Binder mutations at the surface of UPF0235 protein HZY74_05580

The binder covers a mixed surface of helices, strands and loops on its target, UPF0235 protein HZY74_05580 from Caulobacteraceae. Nonpolar side chains there sit among both acidic and basic ones. All structures and binding outcomes described here are computed, and none is measured.

Target sequence: MSDHARLHVRLTPGAAHDRIDGWDVDADGRDILKCRVRAKPIEGQANAALIALLSQALKVRKADVVIARGDQSRSKAVEVEGLSLDDIHSRLTDL

Starting design, an 86-residue minibinder: SPERDNQIAFILAILASMAEADPELGREAFELHRIFRRGEYPDEREALRRLRSLLKGVFALRGEASVLAAFGESDVALIRRVLAGQ

Structure prediction before any mutation:
């Protein structure tokens, strides 16, 4: 059985640092991962930086991370191959 | 090569998000992403041709300059090699 996770991200572009800020909860009770990247809010650059940040933090290939929804939105759905959502929580806790 | 295929998969992950407004381009981008991520294509020439066609479609949808602005020099170089049939 191959693991697969859908992750909800709130992204702040144009920040001083690339960083995973931590978890929050939306109005529907859904976990949201807050992230920031240095990349400017120019189409695609912030998304590319987010993929790099997540791949490094989760120790997966960039190829394993896809932004499935929210191209021009700061609220994004991200799919990660090879990890369950529990795996993601565990790996990010070790940061 | 695995390195090229990984770079192509990364490019496709970004193209897929840029194609969100066009469901057919989006589906093609996701399908090609899976193919290159795994490196499991029985016909590499056909996979690269589909990638060229996808790139042209996304350029038409979003504008070439806007699409290329998302990528660093190495990625842009690979995109141009793919468009040239290399």
């Amino acid at each position: 059985m191959s693991d697969h996770a859908r992750l909800h991200v709130r992204l702040t572009p144009g920040a001083a640092h690339d960083r995973i800020d931590g978890w929050d909860v939306d109005a529907d009770g859904r976990d949201i991962l807050k992230c920031r990247v240095r990349a400017k809010p120019i189409e695609g650059q912030a998304n590319a930086a987010l993929i790099a940040l997540l791949s490094q933090a989760l120790k997966v290939r960039k190829a394993d991370v896809v932004i499935a929804r929210g191209d021009q939105s700061r609220s994004k759905a991200v799919e990660v191959e090879g990890l369950s959502l529990d795996d993601i929580h565990s790996r990010l806790t070790d940061l | 090569s695995p390195e090229r295929d990984n770079q192509i998969a990364f490019i496709l992950a970004i193209l897929a998000s840029m194609a969100e407004a066009d469901p057919e381009l989006g589906r093609e981008a996701f399908e090609l992403h899976r193919i290159f991520r795994r490196g499991e294509y029985p016909d590499e020439r056909e996979a690269l041709r589909r990638l060229r066609s996808l790139l042209k479609g996304v350029f038409a949808l979003r504008g070439e300059a806007s699409v290329l602005a998302a990528f660093g020099e190495s990625d842009v170089a690979l995109i141009r090699r793919v468009l040239a049939g290399q």

Helix 1 of the binder lies across target A48, I51, V66 and I67, and the loop after it meets target R69 to D71. Helix 2 faces target A63 and D64, helix 3 reaches target D71, and helix 4 sits beside target G44 and Q45. Each variant carries one binder mutation and is compared with the reference, the best design so far, which is initially the starting design.

A70->G removes a helix 4 methyl group that rests against target G44. The mutation has no clear effect on predicted binding and is not kept. The glycine only grazes target G44, Q45 and A48, while binder S17 gains a hydrogen bond to target N47. The methyl group appears dispensable.

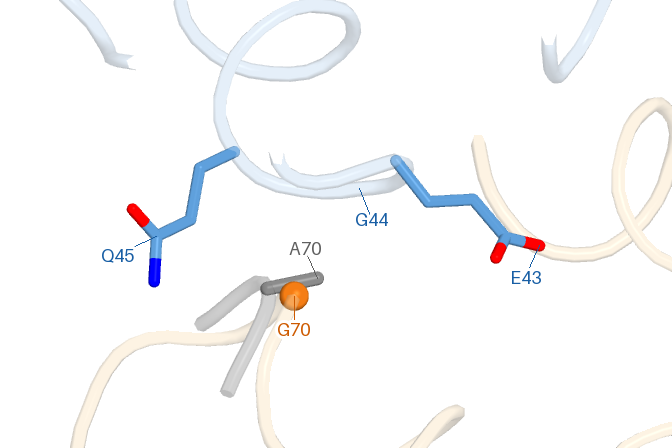
A70->G with target E43, G44 and Q45, showing the old side chain in gray, the new residue in orange and target residues in blue. The close-ups each come from a single predicted structure, whose polar contacts are dashed; a bond that most other predictions lack is treated as absent in the text.

H33->V replaces a helix 2 histidine that hydrogen-bonds to the backbone of target A63. In the modelled complex, this change reduces affinity. The variant cannot be placed on the target with confidence, so its contacts are unknown, although valine's inability to form that side-chain bond is a plausible cause.

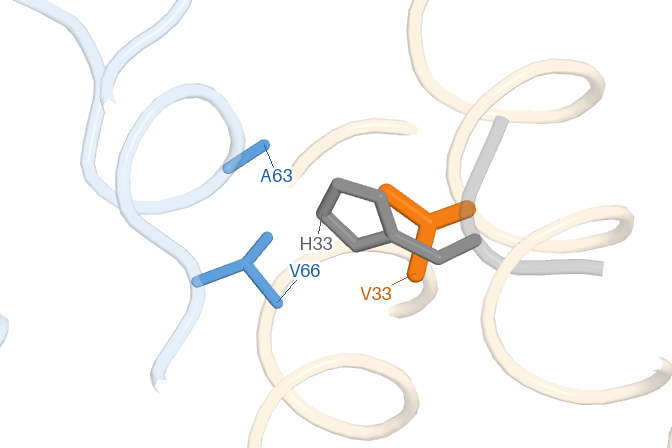
H33->V with target A63 and V66.

A70->L puts leucine in place of the alanine touching target G44. Relative to the reference, the predicted outcome is a loss. No reliable bound arrangement emerges here either. Leucine may be too large for a position so close to the target backbone.

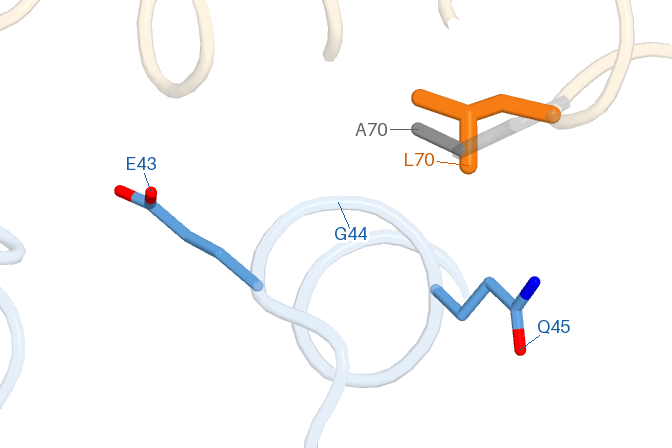
A70->L with target E43, G44 and Q45.

F10->Y adds a hydroxyl to a helix 1 ring lying against target I51 and K62. Of the two designs, the variant is the better predicted binder, and it becomes the reference. Tyrosine keeps both contacts, while binder A9 loses its contact with target A63. A polar ring tip may suit this partly charged patch, but no new hydrogen bond appears to explain the gain.

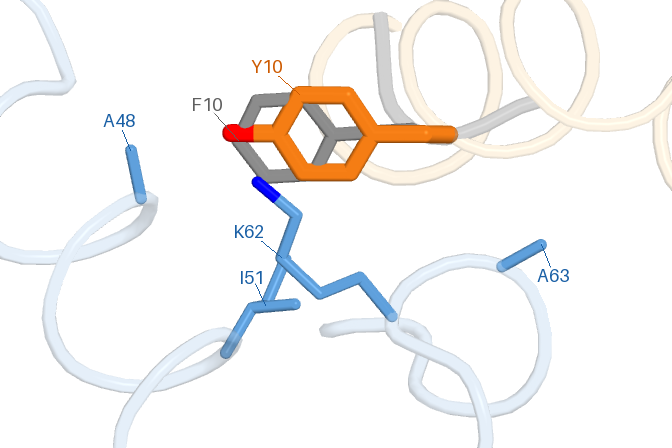
F10->Y with target A48, I51, K62 and A63.

R62->H replaces the binder's helix 3 arginine, which forms a salt bridge with target D71. Against the reference, it lowers predicted affinity. Histidine makes no lasting contact with the target, probably because it is shorter and mostly uncharged, and so a poor partner for the aspartate.

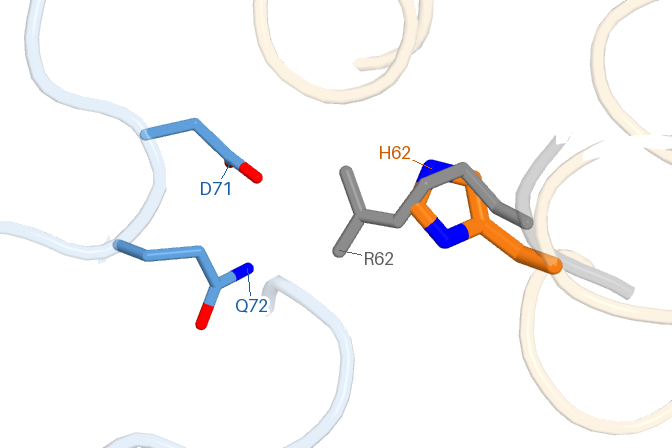
R62->H with target D71 and Q72.

A69->H enlarges a helix 4 residue with a backbone hydrogen bond to target Q45. Predicted binding is essentially unchanged, and alanine stays. Histidine both hydrogen-bonds to Q45 and lies against it, which seems to exchange one interaction with the glutamine for another of similar value.

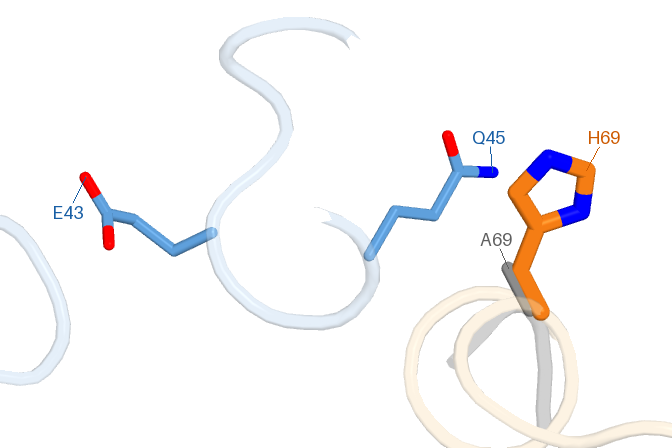
A69->H with target E43 and Q45.

A70->V introduces a branched side chain where alanine meets target G44. The change is computed to reduce affinity. Valine still touches G44, but binder A69 loses its backbone hydrogen bond to target Q45. Together with the glycine and leucine variants, this suggests that side chains larger than alanine disturb the seating of helix 4.

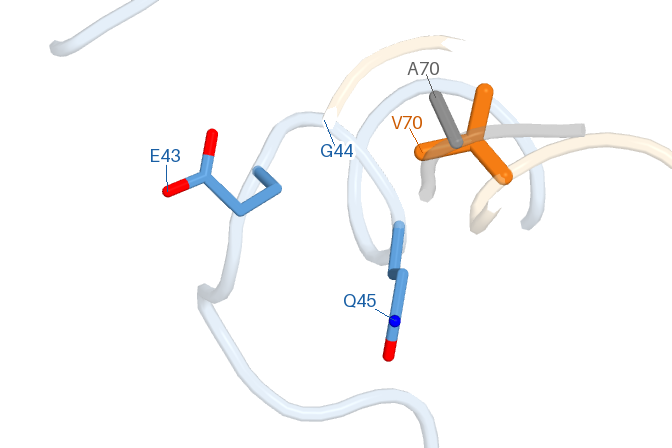
A70->V with target E43, G44 and Q45.

S17->A removes the hydroxyl from a helix 1 serine that contacts target I67 and D71 and hydrogen-bonds to the latter. The predicted outcome is a wash, so serine is retained. Alanine touches both residues without the hydrogen bond, implying that the bond adds little net benefit.

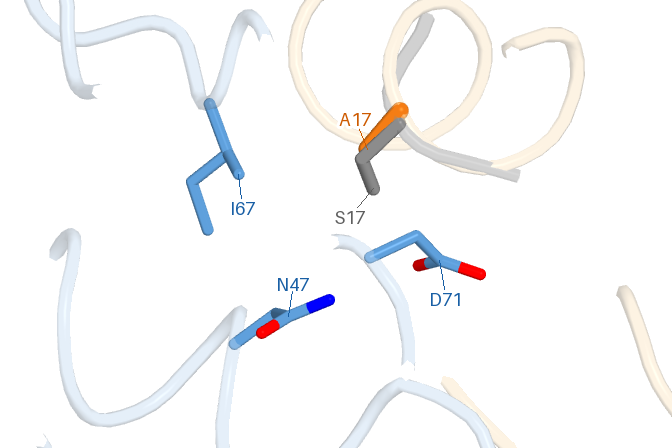
S17->A with target N47, I67 and D71.

I14->M alters a helix 1 side chain nestled against target A48 and I51. Between reference and variant, the variant is by far the better predicted binder, and M14 joins Y10 in the reference. Methionine keeps the same partners, and binder Y10 now also reaches target A63. Binder S17 stops packing against target D71, and binder A69 loses its backbone bond to target Q45. The flexible, unbranched chain may fit this nonpolar patch better, though the contacts alone do not account for so large a gain.

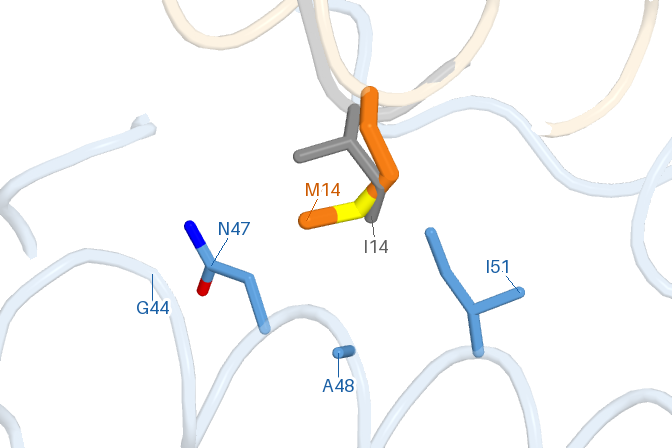
I14->M with target G44, N47, A48 and I51.

R37->Y replaces a helix 2 arginine that forms a salt bridge with target D64, touches target E81 and lies near the like charge of target R61. Predicted affinity falls far below that of the reference. Tyrosine hydrogen-bonds to target R61 and D64 and contacts target A63, D64 and E81. Neither these interactions nor the removal of repulsion seems to make up for losing a positive charge beside the acidic residues.

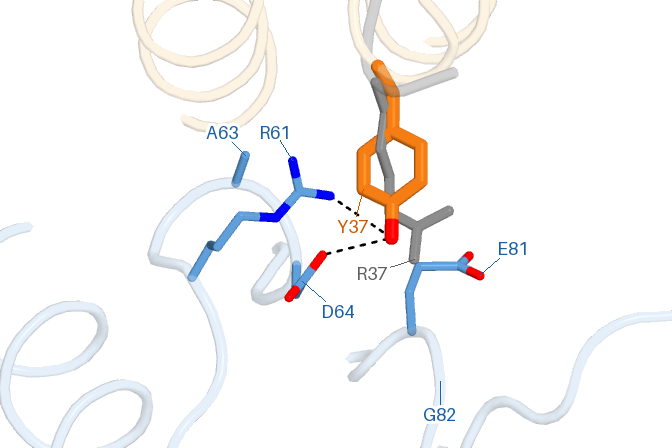
R37->Y with target R61, A63, D64 and E81.

E20->K reverses the charge of a binder loop residue that lies against target R69 and hydrogen-bonds to the backbone of target G70 and D71. It greatly weakens predicted binding. Lysine only brushes G70 and D71, and binder S17 loses its hydrogen bond to D71. The likely reason is that lysine cannot accept hydrogen bonds from backbone amides, and target R69 may also repel it.

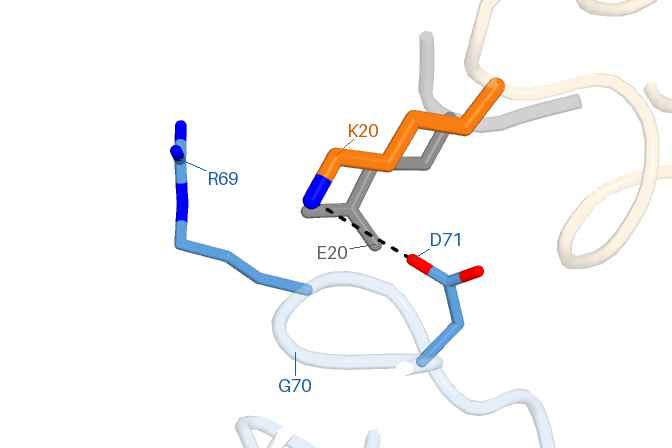
E20->K with target R69, G70 and D71.

A65->T changes a helix 4 alanine in marginal contact with target E43. The mutation is modelled as affinity-neutral and is not adopted. Threonine has no persistent target contact, consistent with a position at the fringe of the interface.

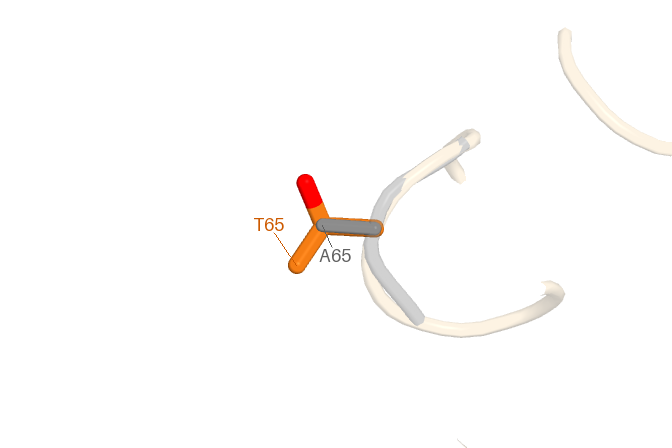
A65->T, with no target residue close enough to be drawn.

S66->A removes the hydroxyl from a helix 4 serine resting on target E43. The predicted result is a draw with the reference, which stands. Alanine preserves the contact, so the hydroxyl appears unnecessary for it.

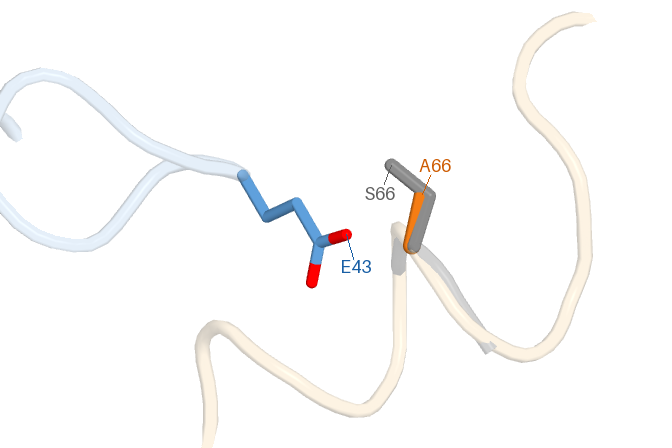
S66->A with target E43.

F30->Y adds a hydroxyl to a helix 2 ring that contacts target V66 and A68. Neither design is clearly the better predicted binder, and phenylalanine stays. Tyrosine gives up both contacts and only skims target E79, which suggests that this ring's packing contributes little.

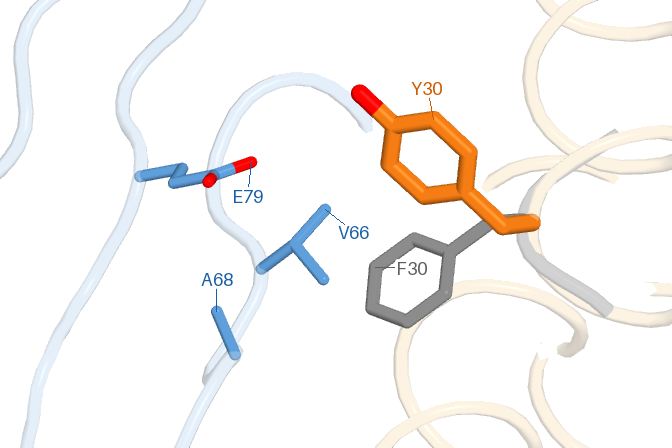
F30->Y with target V66, A68 and E79.

A16->I enlarges a helix 1 alanine that scarcely reaches target V66. It raises predicted affinity above the reference and is carried forward with Y10 and M14. Isoleucine packs against V66, and binder S17 regains its packing with target D71. The larger nonpolar side chain probably fills space that alanine leaves open over the target strand.

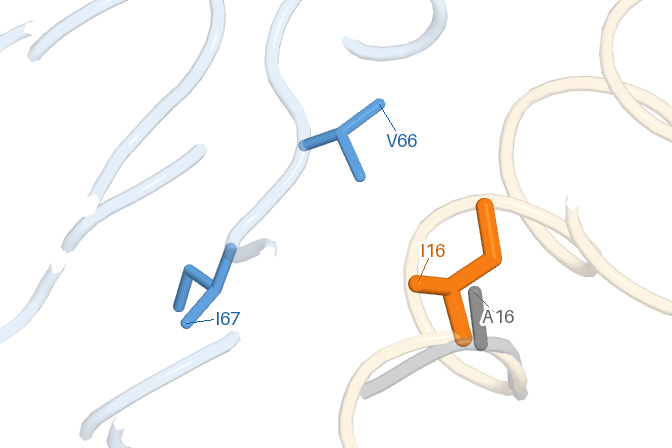
A16->I with target V66 and I67.

N6->D places a negative charge at a helix 1 position that hydrogen-bonds to target R61. It has no appreciable effect on predicted binding, and asparagine remains. Aspartate forms a salt bridge with R61, but the cost of drawing a charged group out of water may cancel the added attraction.

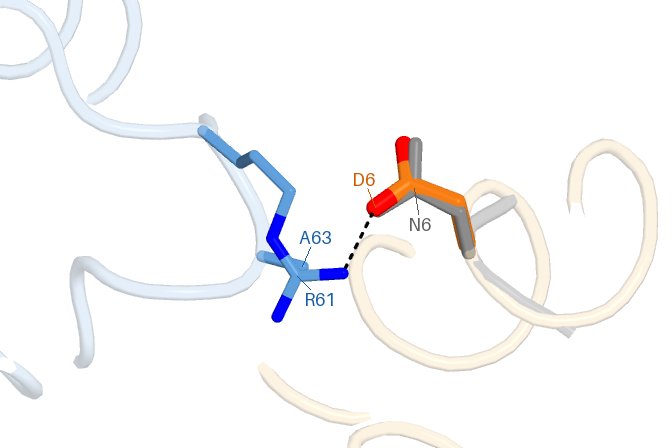
N6->D with target R61 and A63.

A65->V adds nonpolar bulk to the alanine that grazes target E43. In the computed complex the change is neutral for affinity, leaving the reference as it is. Valine also makes only glancing contact with E43 and, like threonine, seems too remote to matter.

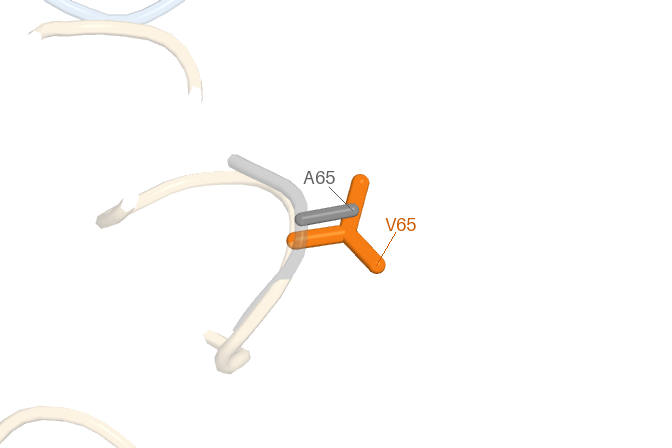
A65->V, with no target residue near enough to be shown.

S17->R substitutes a long cationic side chain for the serine that touches target I67 and hydrogen-bonds to target D71. Compared with the reference, the predicted outcome is a large loss. Arginine contacts D71 and bonds to the backbone of target G70, and binder N6 gains packing against target R61. However, binder I16 loses target V66, and binder E20 loses its contact with target R69 and its bond to G70. Since alanine is tolerated here, arginine's bulk probably displaces its neighbors.

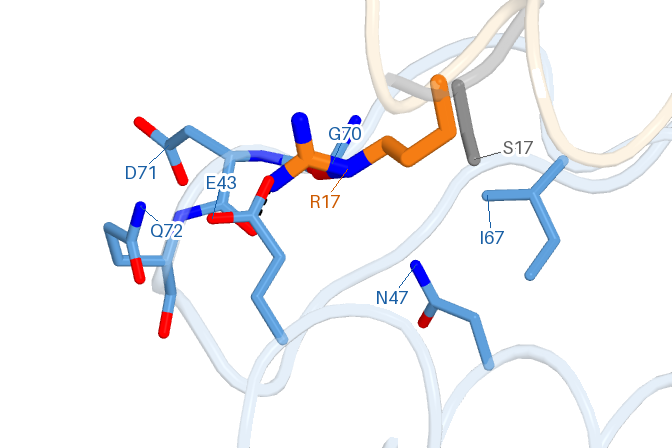
S17->R with target N47, I67, G70 and D71.

Y10->F removes the hydroxyl from the ring lying against target I51, K62 and A63. Of the two, the reference is the better predicted binder. Phenylalanine holds I51 and K62 but loses A63. Both comparisons at this position favor tyrosine, possibly for its longer reach, although the A63 contact is absent when tyrosine is first introduced and cannot be the whole explanation.

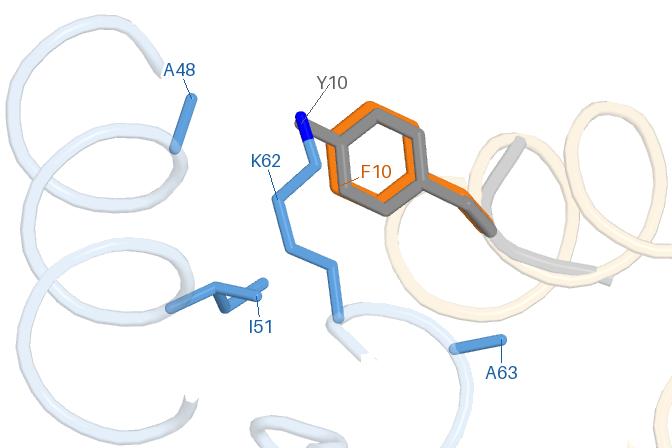
Y10->F with target A48, I51, K62 and A63.

The best design overall is F10->Y + I14->M + A16->I, with all three mutations in helix 1. It is predicted to bind far better than the starting design, and its interface is modelled with confidence.

Final sequence: SPERDNQIAYILAMLISMAEADPELGREAFELHRIFRRGEYPDEREALRRLRSLLKGVFALRGEASVLAAFGESDVALIRRVLAGQ

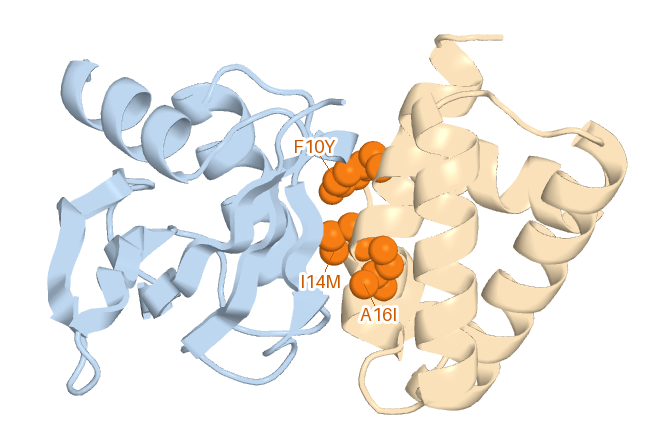
The whole final complex, with the target in pale blue, the binder in pale orange and side chains that differ from the start as orange spheres.

For this target, the predictions favor a binder helix that fits closely over the nonpolar surface: tyrosine at position 10 against target I51, K62 and A63, methionine at 14 against target A48 and I51, and isoleucine at 16 against target V66. Around these, they favor binder E20 for the backbone of target G70 and D71, binder H33 for the backbone of target A63, and binder R37 and R62 for salt bridges to target D64 and D71, respectively.

The predictions also favor small residues at binder positions 17 (serine or alanine) and 70 (alanine or glycine), while positions 6, 30, 65, 66 and 69 tolerate the substitutions tried. They argue against adding bulk at 17 or 70, reversing the charge at 20, placing valine at 33, or giving up either arginine's salt bridge, even for a side chain that touches more of the target.